# Lab notebook: a minibinder on the plasmid stabilization system protein

The patch of the target covered by the binder is built from a loop, the start of the helix that follows it, a neighboring strand, and the tail end of the chain. It is mixed in character: the loop is mostly nonpolar and includes a proline, the helix and strand offer positively charged lysines, and the tail contributes a tyrosine. A partner therefore has to supply greasy contacts and polar ones side by side.

The target is the plasmid stabilization system protein from Archaea, possibly one domain of it. The binder is a small helical protein. Every structure and every outcome below came from computation; nothing was measured at the bench.

Target sequence: MIKPSKVKFISDELEKDFNSLKDDDFIKKAIIRAIQDLKENAFCGIQIPKKLFPKEYVQKYGIKNLWKYDLPKGWRLLYTVTAENEVELISAILEWFNHKDYERRFGY

Starting binder sequence: MITKEEFKEAVKLAYDYRPMLELQDVDELTEKVAEVLGMTEEQAAIVVVELLTIVLKDPNKYKNAEEAYKDALKLLDFVKKVKQ

The two are predicted to dock like this:
């Protein structure tokens, strides 16, 4: 299924973190590409089973679903999908991190 | 110890679940994989994410579950470690 979405950062603080990345940083370029893909299809990532939900995301943000988008060099971007209204989806970016931090977050 | 036959069945579950993942609960797939591989649901959830990364990233790549299994074999050692 392909469903377009608006893409947001979960908080203004996270958006400021993104904006402070340098334009030539591969992570910033990778996140920009991910945002473009999520705008075209909120479901372009891989859904993560509820058994793996970090408790922090549930407690702090009340997420009901969790998705990962694989970035280059082993980085991952995590997002959740919610409805803004009857027809619009929002993909809310929660965090991005390298492979080791991803494994630590999910208890690998 | 996870056998190649058990792993092949887990891959088949992920492959067969692929056409229906658009609207279905990935947690049901996780329960089935846990049973087949003899691991906890928490362990199986890790495995399911990695299997789906292979079979769903390029959904038209595989003509059948056997072709998906051949590519997924690179994950077998990882899956064995998750169970340990």
């Amino acid at each position: 299924m392909i469903k377009p979405s608006k893409v947001k950062f979960i908080s203004d603080e996270l958006e400021k973190d993104f904006n402070s990345l340098k334009d030539d940083d591969f992570i910033k370029k990778a996140i920009i590409r991910a945002i473009q893909d999520l705008k075209e299809n909120a479901f372009c990532g891989i859904q993560i089973p509820k058994k793996l939900f970090p408790k922090e995301y549930v407690q702090k943000y009340g997420i009901k679903n969790l998705w990962k988008y694989d970035l280059p060099k082993g980085w991952r971007l995590l997002y959740t999908v919610t409805a803004e209204n009857e027809v619009e989806l929002i993909s809310a970016i929660l965090e991005w991190f390298n492979h080791k931090d991803y494994e630590r977050r999910f208890g690998y | 110890m996870i056998t190649k036959e058990e792993f092949k069945e887990a891959v088949k579950l992920a492959y067969d679940y692929r056409p229906m993942l658009e609207l279905q609960d990935v947690d049901e797939l996780t329960e089935k994989v846990a049973e087949v591989l003899g691991m906890t649901e928490e362990q199986a959830a890790i495995v399911v994410v990695e299997l789906l990364t292979i079979v769903l990233k390029d959904p038209n790549k595989y003509k059948n579950a056997e072709e998906a299994y051949k590519d997924a074999l690179k994950l077998l050692d990882f899956v064995k470690k998750v169970k340990q």

In the starting model, the binder's third helix lay across the middle of the patch. Its Ala45, Ile46 and Val49 faced the target's Pro49, Leu52, Ile48, Lys68 and Tyr108, while Leu52 and Leu56 rested on the target's Ile46. Polar contacts surrounded this core. Binder Glu41 paired with target Lys51, Glu50 hydrogen-bonded to Tyr108, and Thr53 to Lys68. From the second helix, Val26 lay against target Gln47 and Pro49, and Asp27 hydrogen-bonded to the backbone of Lys50. Glu22 and Leu23 met the target's Met1.

## Step 1: Glu41Asp and Ala45Ile

Both replacements fell on the binder's third helix. Glu41 lay along the target's Lys51 and formed a salt bridge with it. Ala45, one turn further on, sat against the target's Pro49 and Leu52.

Glu41Asp and Ala45Ile in the binder, compared with the working design, were predicted to produce far looser binding. The working design stayed as it was.

The model found no placement of the variant it could trust, so the new contacts cannot be read. Isoleucine is much bulkier than alanine and may have crowded the surface, but the pair does not show which replacement did the harm.

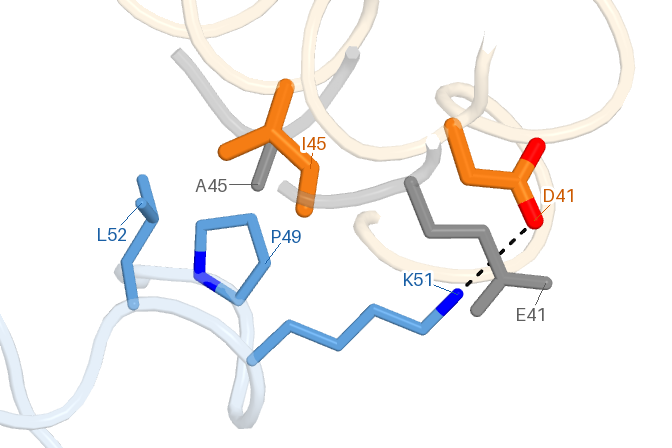
Close-up of Glu41Asp and Ala45Ile, with the old side chains in gray, the new ones in orange, and the target's Pro49, Lys51 and Leu52 in blue. Only one of the repeated predictions is pictured each time, with dashes for its possible hydrogen bonds; the text goes by what most predictions agree on, which may be fewer bonds.

## Step 2: Val26Asn and Ala45Tyr

Val26, on the binder's second helix, packed against the target's Gln47 and Pro49. Ala45 still faced the target's Pro49 and Leu52.

Once the Val26Asn and Ala45Tyr variant was considered, binding of the binder to the target was expected to decrease greatly relative to the working design, which was kept unchanged.

Again no reliable pose emerged. A large tyrosine in place of a small alanine probably did not fit, though swapping a nonpolar valine for a polar asparagine could have contributed as well.

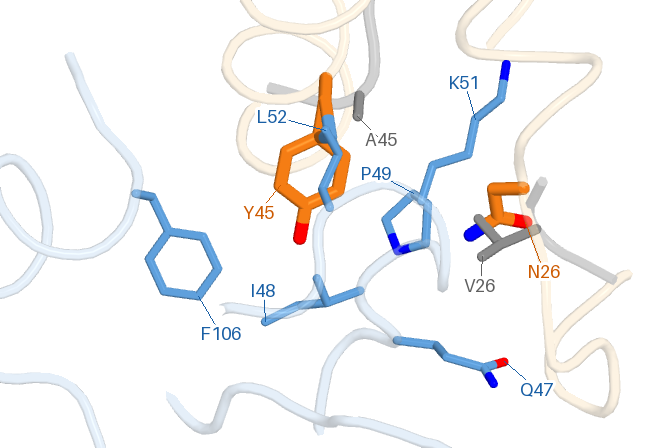
Close-up of Val26Asn and Ala45Tyr, with the target's Gln47, Ile48, Pro49, Lys51, Leu52 and Phe106.

## Step 3: Ile46Leu

This was a single replacement in the middle of the third helix. Ile46 packed against the target's Leu52 and Tyr108.

With Ile46Leu in place, the target was predicted to be engaged better than by the working design. The replacement was carried forward.

Leu46 kept the same target neighbors, Leu52 and Tyr108. Elsewhere, binder Glu50 now packed on Tyr108 in addition to its hydrogen bond, while Glu41 lost its salt bridge with Lys51 but stayed in contact with it. Leucine and isoleucine are equal in size and greasiness and differ only in shape, so a better fit beside Tyr108 is a plausible reason, not a proven one.

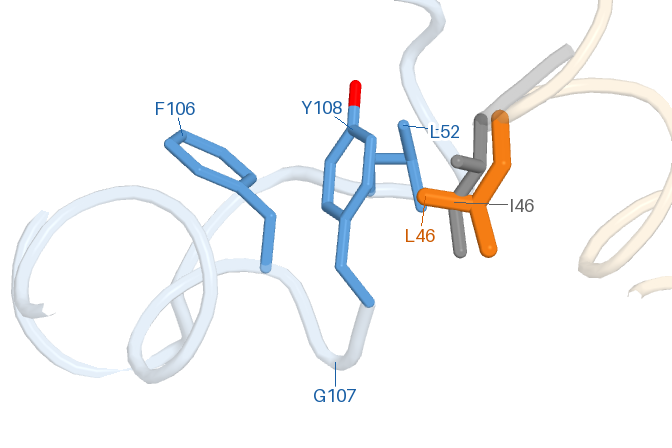
Close-up of Ile46Leu, with the target's Leu52, Phe106, Gly107 and Tyr108.

## Step 4: Leu23Met and Thr53Ala

Leu23, at the start of the second helix, packed in the working design against the target's Asn65. Thr53, on the third helix, hydrogen-bonded to the target's Lys68.

Leu23Met and Thr53Ala in the binder, compared with the working design, were predicted to produce looser binding. Neither was kept.

Met23 reached more of the target, packing on Gln47, Lys50 and Phe53 as well as Asn65. Ala53 had only light contact with Ile46, Lys68 and Asp70, and binder Glu42 came away from Lys51. Alanine cannot make the side-chain hydrogen bond that threonine made, and that loss may have outweighed what methionine gained, although the two were never tested apart.

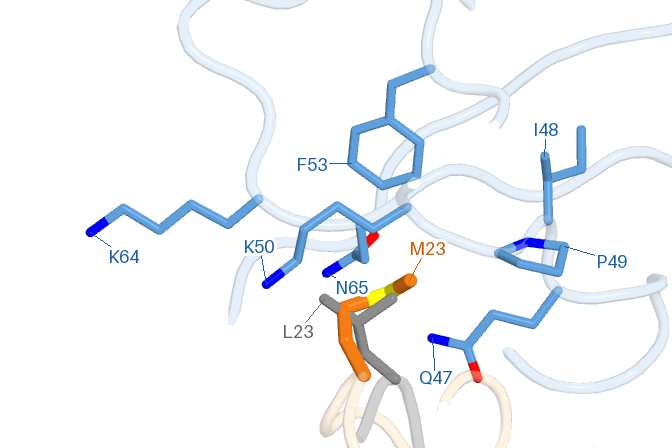
Close-up of Leu23Met, with the target's Gln47, Ile48, Pro49, Lys50, Phe53, Lys64 and Asn65.

## Step 5: Asp27Phe and Thr30Glu

Both positions lie on the second helix. Asp27 hydrogen-bonded to the backbone of the target's Lys50, and Thr30 made only slight contact with Pro49.

Once the Asp27Phe and Thr30Glu variant was considered, binding of the binder to the target was expected to fall far below that of the working design, which remained in place.

The model could not settle the variant on the target with any confidence. Phenylalanine has no polar group with which to replace aspartate's hydrogen bond, which is a likely part of the problem; the share owed to Glu30 is unknown.

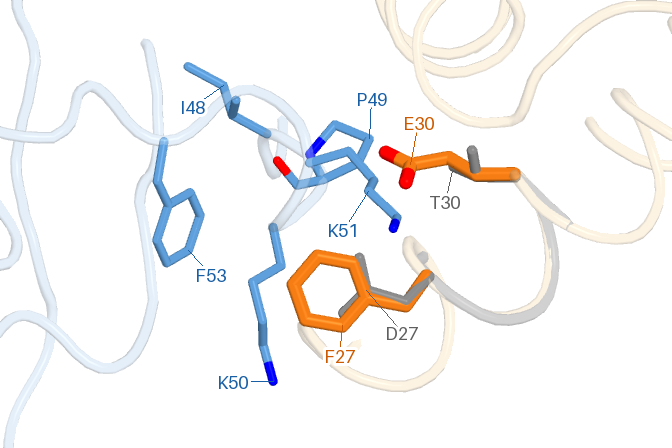
Close-up of Asp27Phe and Thr30Glu, with the variant laid onto the earlier design's pose and the target's Ile48, Pro49, Lys50, Lys51 and Phe53 drawn.

## Step 6: Glu6Gln and Leu21Pro

These replacements fell at the edge of the interface or beyond it. Glu6, on the first helix, and Leu21, in the loop before the second, both lacked any steady contact with the target.

With Glu6Gln and Leu21Pro in place, the target was predicted to be engaged better than by the working design. Both were carried forward.

Gln6 still touched nothing on the target, whereas Pro21 now packed against the target's Met1. Proline stiffens a loop and may have helped to hold that contact, but the gain belongs to the pair and cannot be divided.

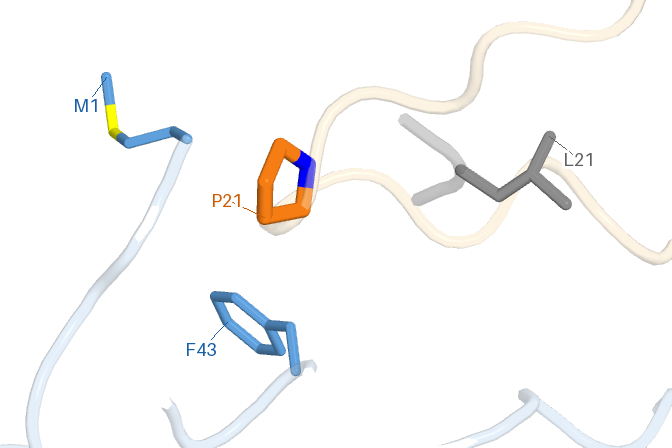
Close-up of Leu21Pro, with the old binder laid onto the new pose and the target's Met1 and Phe43 drawn.

## Step 7: Ala45Lys and Glu50Asn

Ala45 remained against the target's Pro49 and Leu52. Glu50, further along the same helix, both hydrogen-bonded to and packed on Tyr108.

Ala45Lys and Glu50Asn in the binder, compared with the working design, were predicted to produce far looser binding. The working design was retained.

No dependable pose was found. Lysine puts a long, charged chain where a small nonpolar one had met proline and leucine, a poor match on the face of it, but the change at Glu50 may also have cost something.

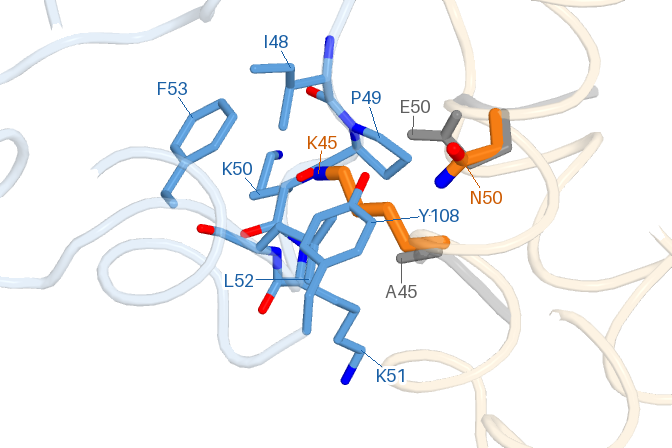
Close-up of Ala45Lys and Glu50Asn, with the variant laid onto the earlier design's pose and the target's Ile48, Pro49, Lys50, Lys51, Leu52, Phe53 and Tyr108 drawn.

## Step 8: Glu41Leu and Val49Asn

Glu41 packed along the target's Lys51. Val49 sat at the center of the third helix's contact surface, against the target's Ile48, Pro49 and Lys68.

Once the Glu41Leu and Val49Asn variant was considered, binding of the binder to the target was expected to decrease greatly relative to the working design. Neither replacement was adopted.

Here the pose was readable. Leu41 still lay on Lys51. Asn49 packed on Leu52, its side chain hydrogen-bonded to Lys68, Tyr102 and Tyr108, and its backbone also hydrogen-bonded to Lys68. Pro21 lost Met1 and Glu42 lost Lys51. The new hydrogen bonds evidently did not make up for the rest; one likely cost is the nonpolar packing valine had given Ile48 and Pro49.

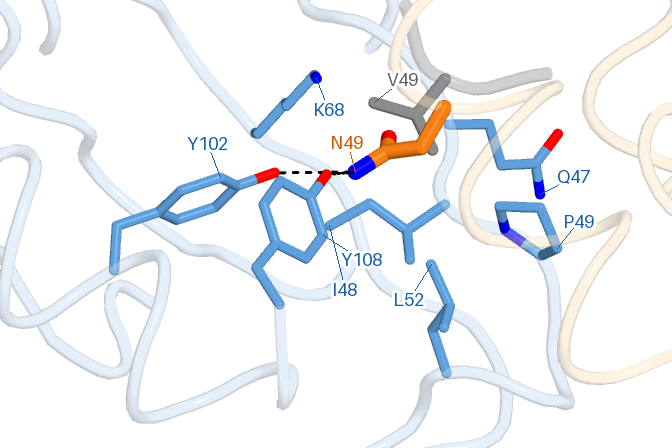
Close-up of Val49Asn, with the target's Gln47, Ile48, Pro49, Leu52, Lys68, Tyr102 and Tyr108.

## Step 9: Glu41Met and Thr53Ser

Glu41 was again in contact with the target's Lys51, and Thr53 hydrogen-bonded to Lys68.

With Glu41Met and Thr53Ser in place, the target was predicted to be engaged worse than by the working design, which went forward unaltered.

Met41 still packed on Lys51, and Ser53 kept the hydrogen bond to Lys68. Binder Glu42, however, no longer touched Lys51. Removing a negative charge beside a lysine is a reasonable suspect, with the caveat that serine also lacks threonine's methyl group.

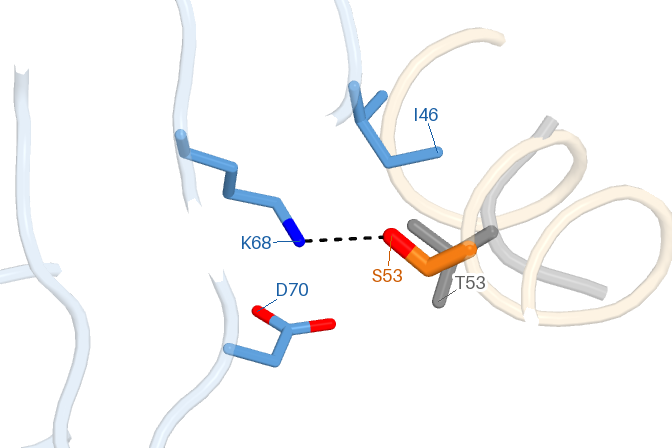
Close-up of Thr53Ser, with the target's Ile46, Lys68 and Asp70.

## Step 10: Leu46Phe and Val48Ile

Leu46, the residue introduced in Step 3, packed on the target's Leu52 and Tyr108. Val48 only grazed Pro49.

Leu46Phe and Val48Ile in the binder, compared with the working design, were predicted to produce looser binding. Leu46 and Val48 stayed.

Phe46 touched more of the target than leucine had, adding Phe106 and Gly107 to Leu52 and Tyr108. Ile48 grazed Pro49 just as valine had. Meanwhile Glu42 lost its contact with Lys51, and Glu50 its packing on Tyr108. The larger ring may have pushed its surroundings out of place, so that its own added contact did not pay.

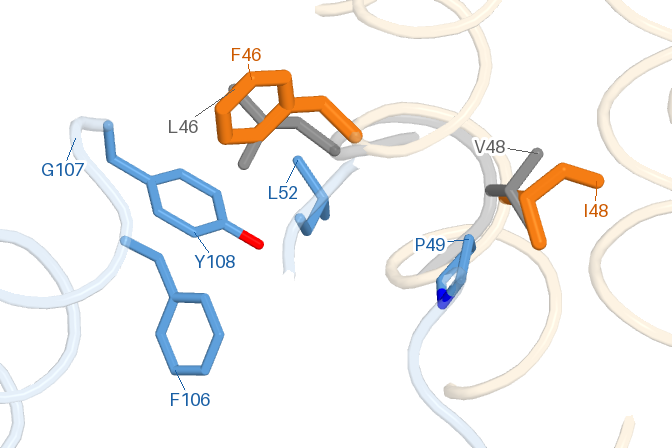
Close-up of Leu46Phe and Val48Ile, with the target's Pro49, Leu52, Phe106, Gly107 and Tyr108.

## Step 11: Tyr17Gln and Met20Ser

Both residues sat in the loop between the binder's first and second helices, and neither had a steady contact with the target.

Once the Tyr17Gln and Met20Ser variant was considered, binding of the binder to the target was expected to increase relative to the working design. Both replacements were carried forward.

Gln17 and Ser20 made no steady contact either, and nearby Pro21 lost its packing on Met1. The contacts therefore do not explain this prediction.

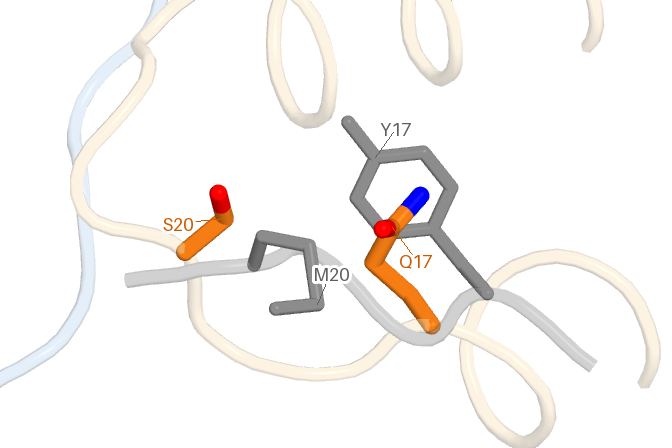
Close-up of Tyr17Gln and Met20Ser, with no target residue near enough to be drawn.

## Step 12: Glu50Trp and Leu52Phe

Glu50 hydrogen-bonded to and packed on the target's Tyr108. Leu52 of the binder packed on the target's Ile46.

With Glu50Trp and Leu52Phe in place, the target was predicted to be engaged far worse than by the working design, and the earlier residues were kept.

Trp50 had no steady hold on the target, Phe52 only skimmed Ile46, and Val49 lost its packing on Lys68. Tryptophan is far bulkier than glutamate and carries no charge, so it probably could not take over glutamate's place beside Tyr108. How much Phe52 added to the loss is unclear.

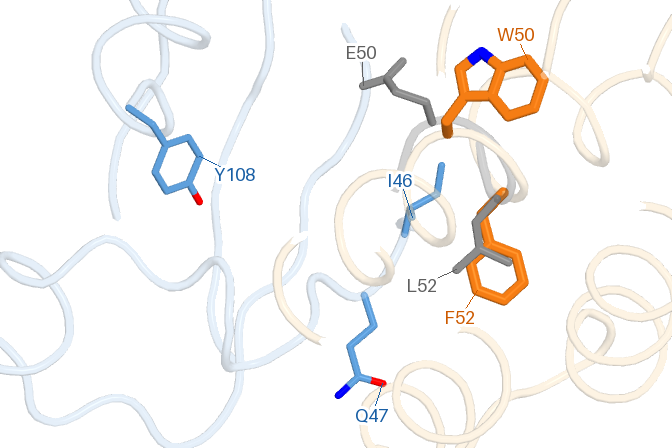
Close-up of Glu50Trp and Leu52Phe, with the target's Ile46, Gln47 and Tyr108.

## Step 13: Ala45Leu

Here Ala45 was replaced on its own. It still rested against the target's Pro49 and Leu52.

Ala45Leu in the binder, compared with the working design, was predicted to produce far looser binding. Alanine was kept.

The model gave no pose worth reading. With no second replacement to share the blame, the result points to this position itself: leucine is as nonpolar as alanine but larger, which suggests that room is the limit here.

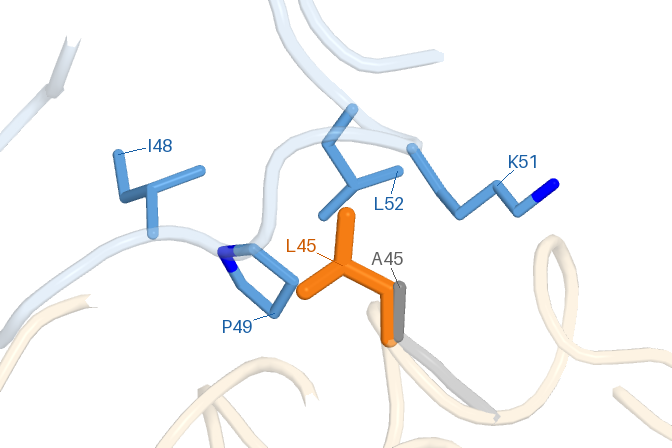
Close-up of Ala45Leu, with the variant laid onto the earlier design's pose and the target's Ile48, Pro49, Lys51 and Leu52 drawn.

## Step 14: Glu50Asp

This replacement kept the negative charge and shortened the side chain. Glu50 had both hydrogen-bonded to and packed on the target's Tyr108.

Once the Glu50Asp variant was considered, binding of the binder to the target was expected to decrease greatly relative to the working design. Glutamate stayed.

Asp50 kept the hydrogen bond but lost the packing on Tyr108, and binder Glu42 gained a salt bridge with Lys51. The shorter chain probably covers the tyrosine less well, though such a large predicted loss is more than these contacts alone would suggest.

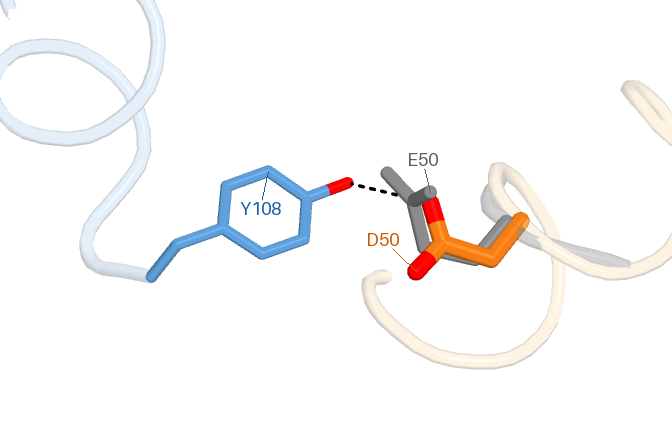
Close-up of Glu50Asp, with the target's Tyr108.

## Step 15: Ala45Trp

Ala45 was again replaced alone, this time by the largest side chain of all. Its neighbors on the target were still Pro49 and Leu52.

With Ala45Trp in place, the target was predicted to be engaged far worse than by the working design, so alanine remained.

No confident placement was found. The likely reason is the same as for leucine: too much bulk where the helix runs close to the target.

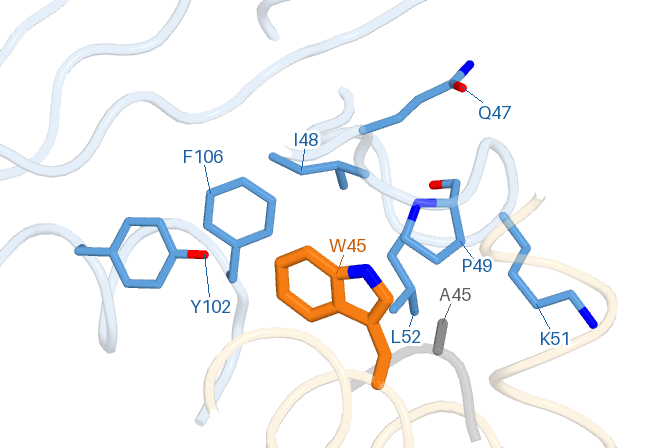
Close-up of Ala45Trp, with the target's Gln47, Ile48, Pro49, Lys51, Leu52, Tyr102 and Phe106.

## Step 16: Phe78Arg

Phe78, on the binder's fourth helix, packed against the target's Tyr108.

Phe78Arg in the binder, compared with the working design, was predicted to produce looser binding. It was not adopted.

Arg78 made no steady contact with the target. An aromatic ring suits a tyrosine, and losing that packing probably accounts for the result.

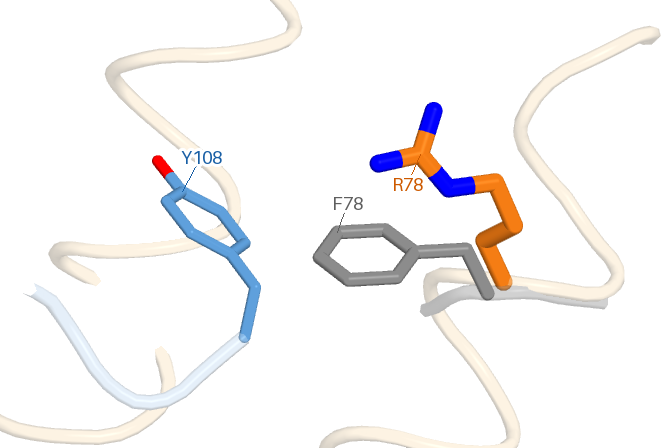
Close-up of Phe78Arg, with the target's Tyr108.

## The final design

The best design overall was the working design as it stood after Step 11, carrying Glu6Gln, Tyr17Gln, Met20Ser, Leu21Pro and Ile46Leu. It was predicted to bind far better than the starting binder, with a confidently modeled interface.

Final binder sequence: MITKEQFKEAVKLAYDQRPSPELQDVDELTEKVAEVLGMTEEQAALVVVELLTIVLKDPNKYKNAEEAYKDALKLLDFVKKVKQ

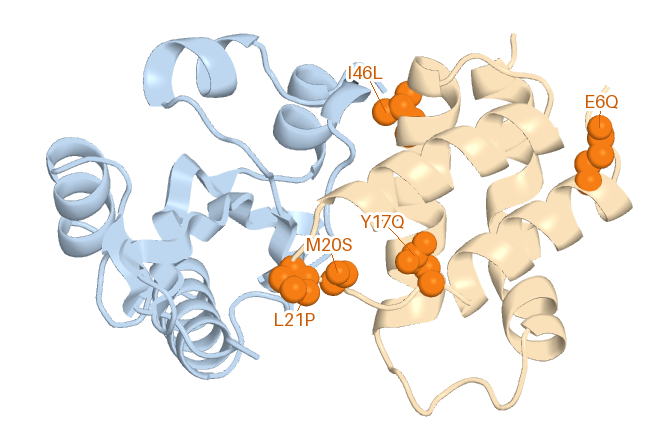
The whole final complex, with the target in pale blue, the binder in pale orange, and the side chains that differ from the start shown as orange spheres.

## What this target wants from a binder

The predictions favor a third helix that lies close to the target's Pro49 and Leu52, and that calls for a small residue at binder position 45. Leucine and tryptophan each failed there alone, and isoleucine, tyrosine and lysine failed in company. Bulk at this position is the clearest thing to avoid.

Position 46 favors a medium-sized nonpolar side chain against Leu52 and Tyr108. Leucine was predicted to beat isoleucine in a direct test; phenylalanine did worse, though alongside another change. Valine at 49 suits the Ile48 and Pro49 surface, and polar asparagine looked poor there, again in a pair.

Tyr108 favors glutamate at 50, long enough to pack as well as hydrogen-bond, since aspartate alone was predicted to be far weaker. It also favors an aromatic residue at 78 over arginine.

Around this core, the predictions lean toward keeping Glu41 near Lys51, Thr53 on Lys68, Asp27 on the backbone of Lys50, and nonpolar residues at 26 and 52. Each of these was tested only together with another replacement, so the advice is tentative.

Finally, positions 6, 17, 20 and 21, at or beyond the edge of the interface, accepted changes that were predicted to help, for reasons the contacts leave mostly unexplained. More contact was not a reliable guide either: Met23, Asn49 and Phe46 all reached new parts of the target in variants predicted to bind less well.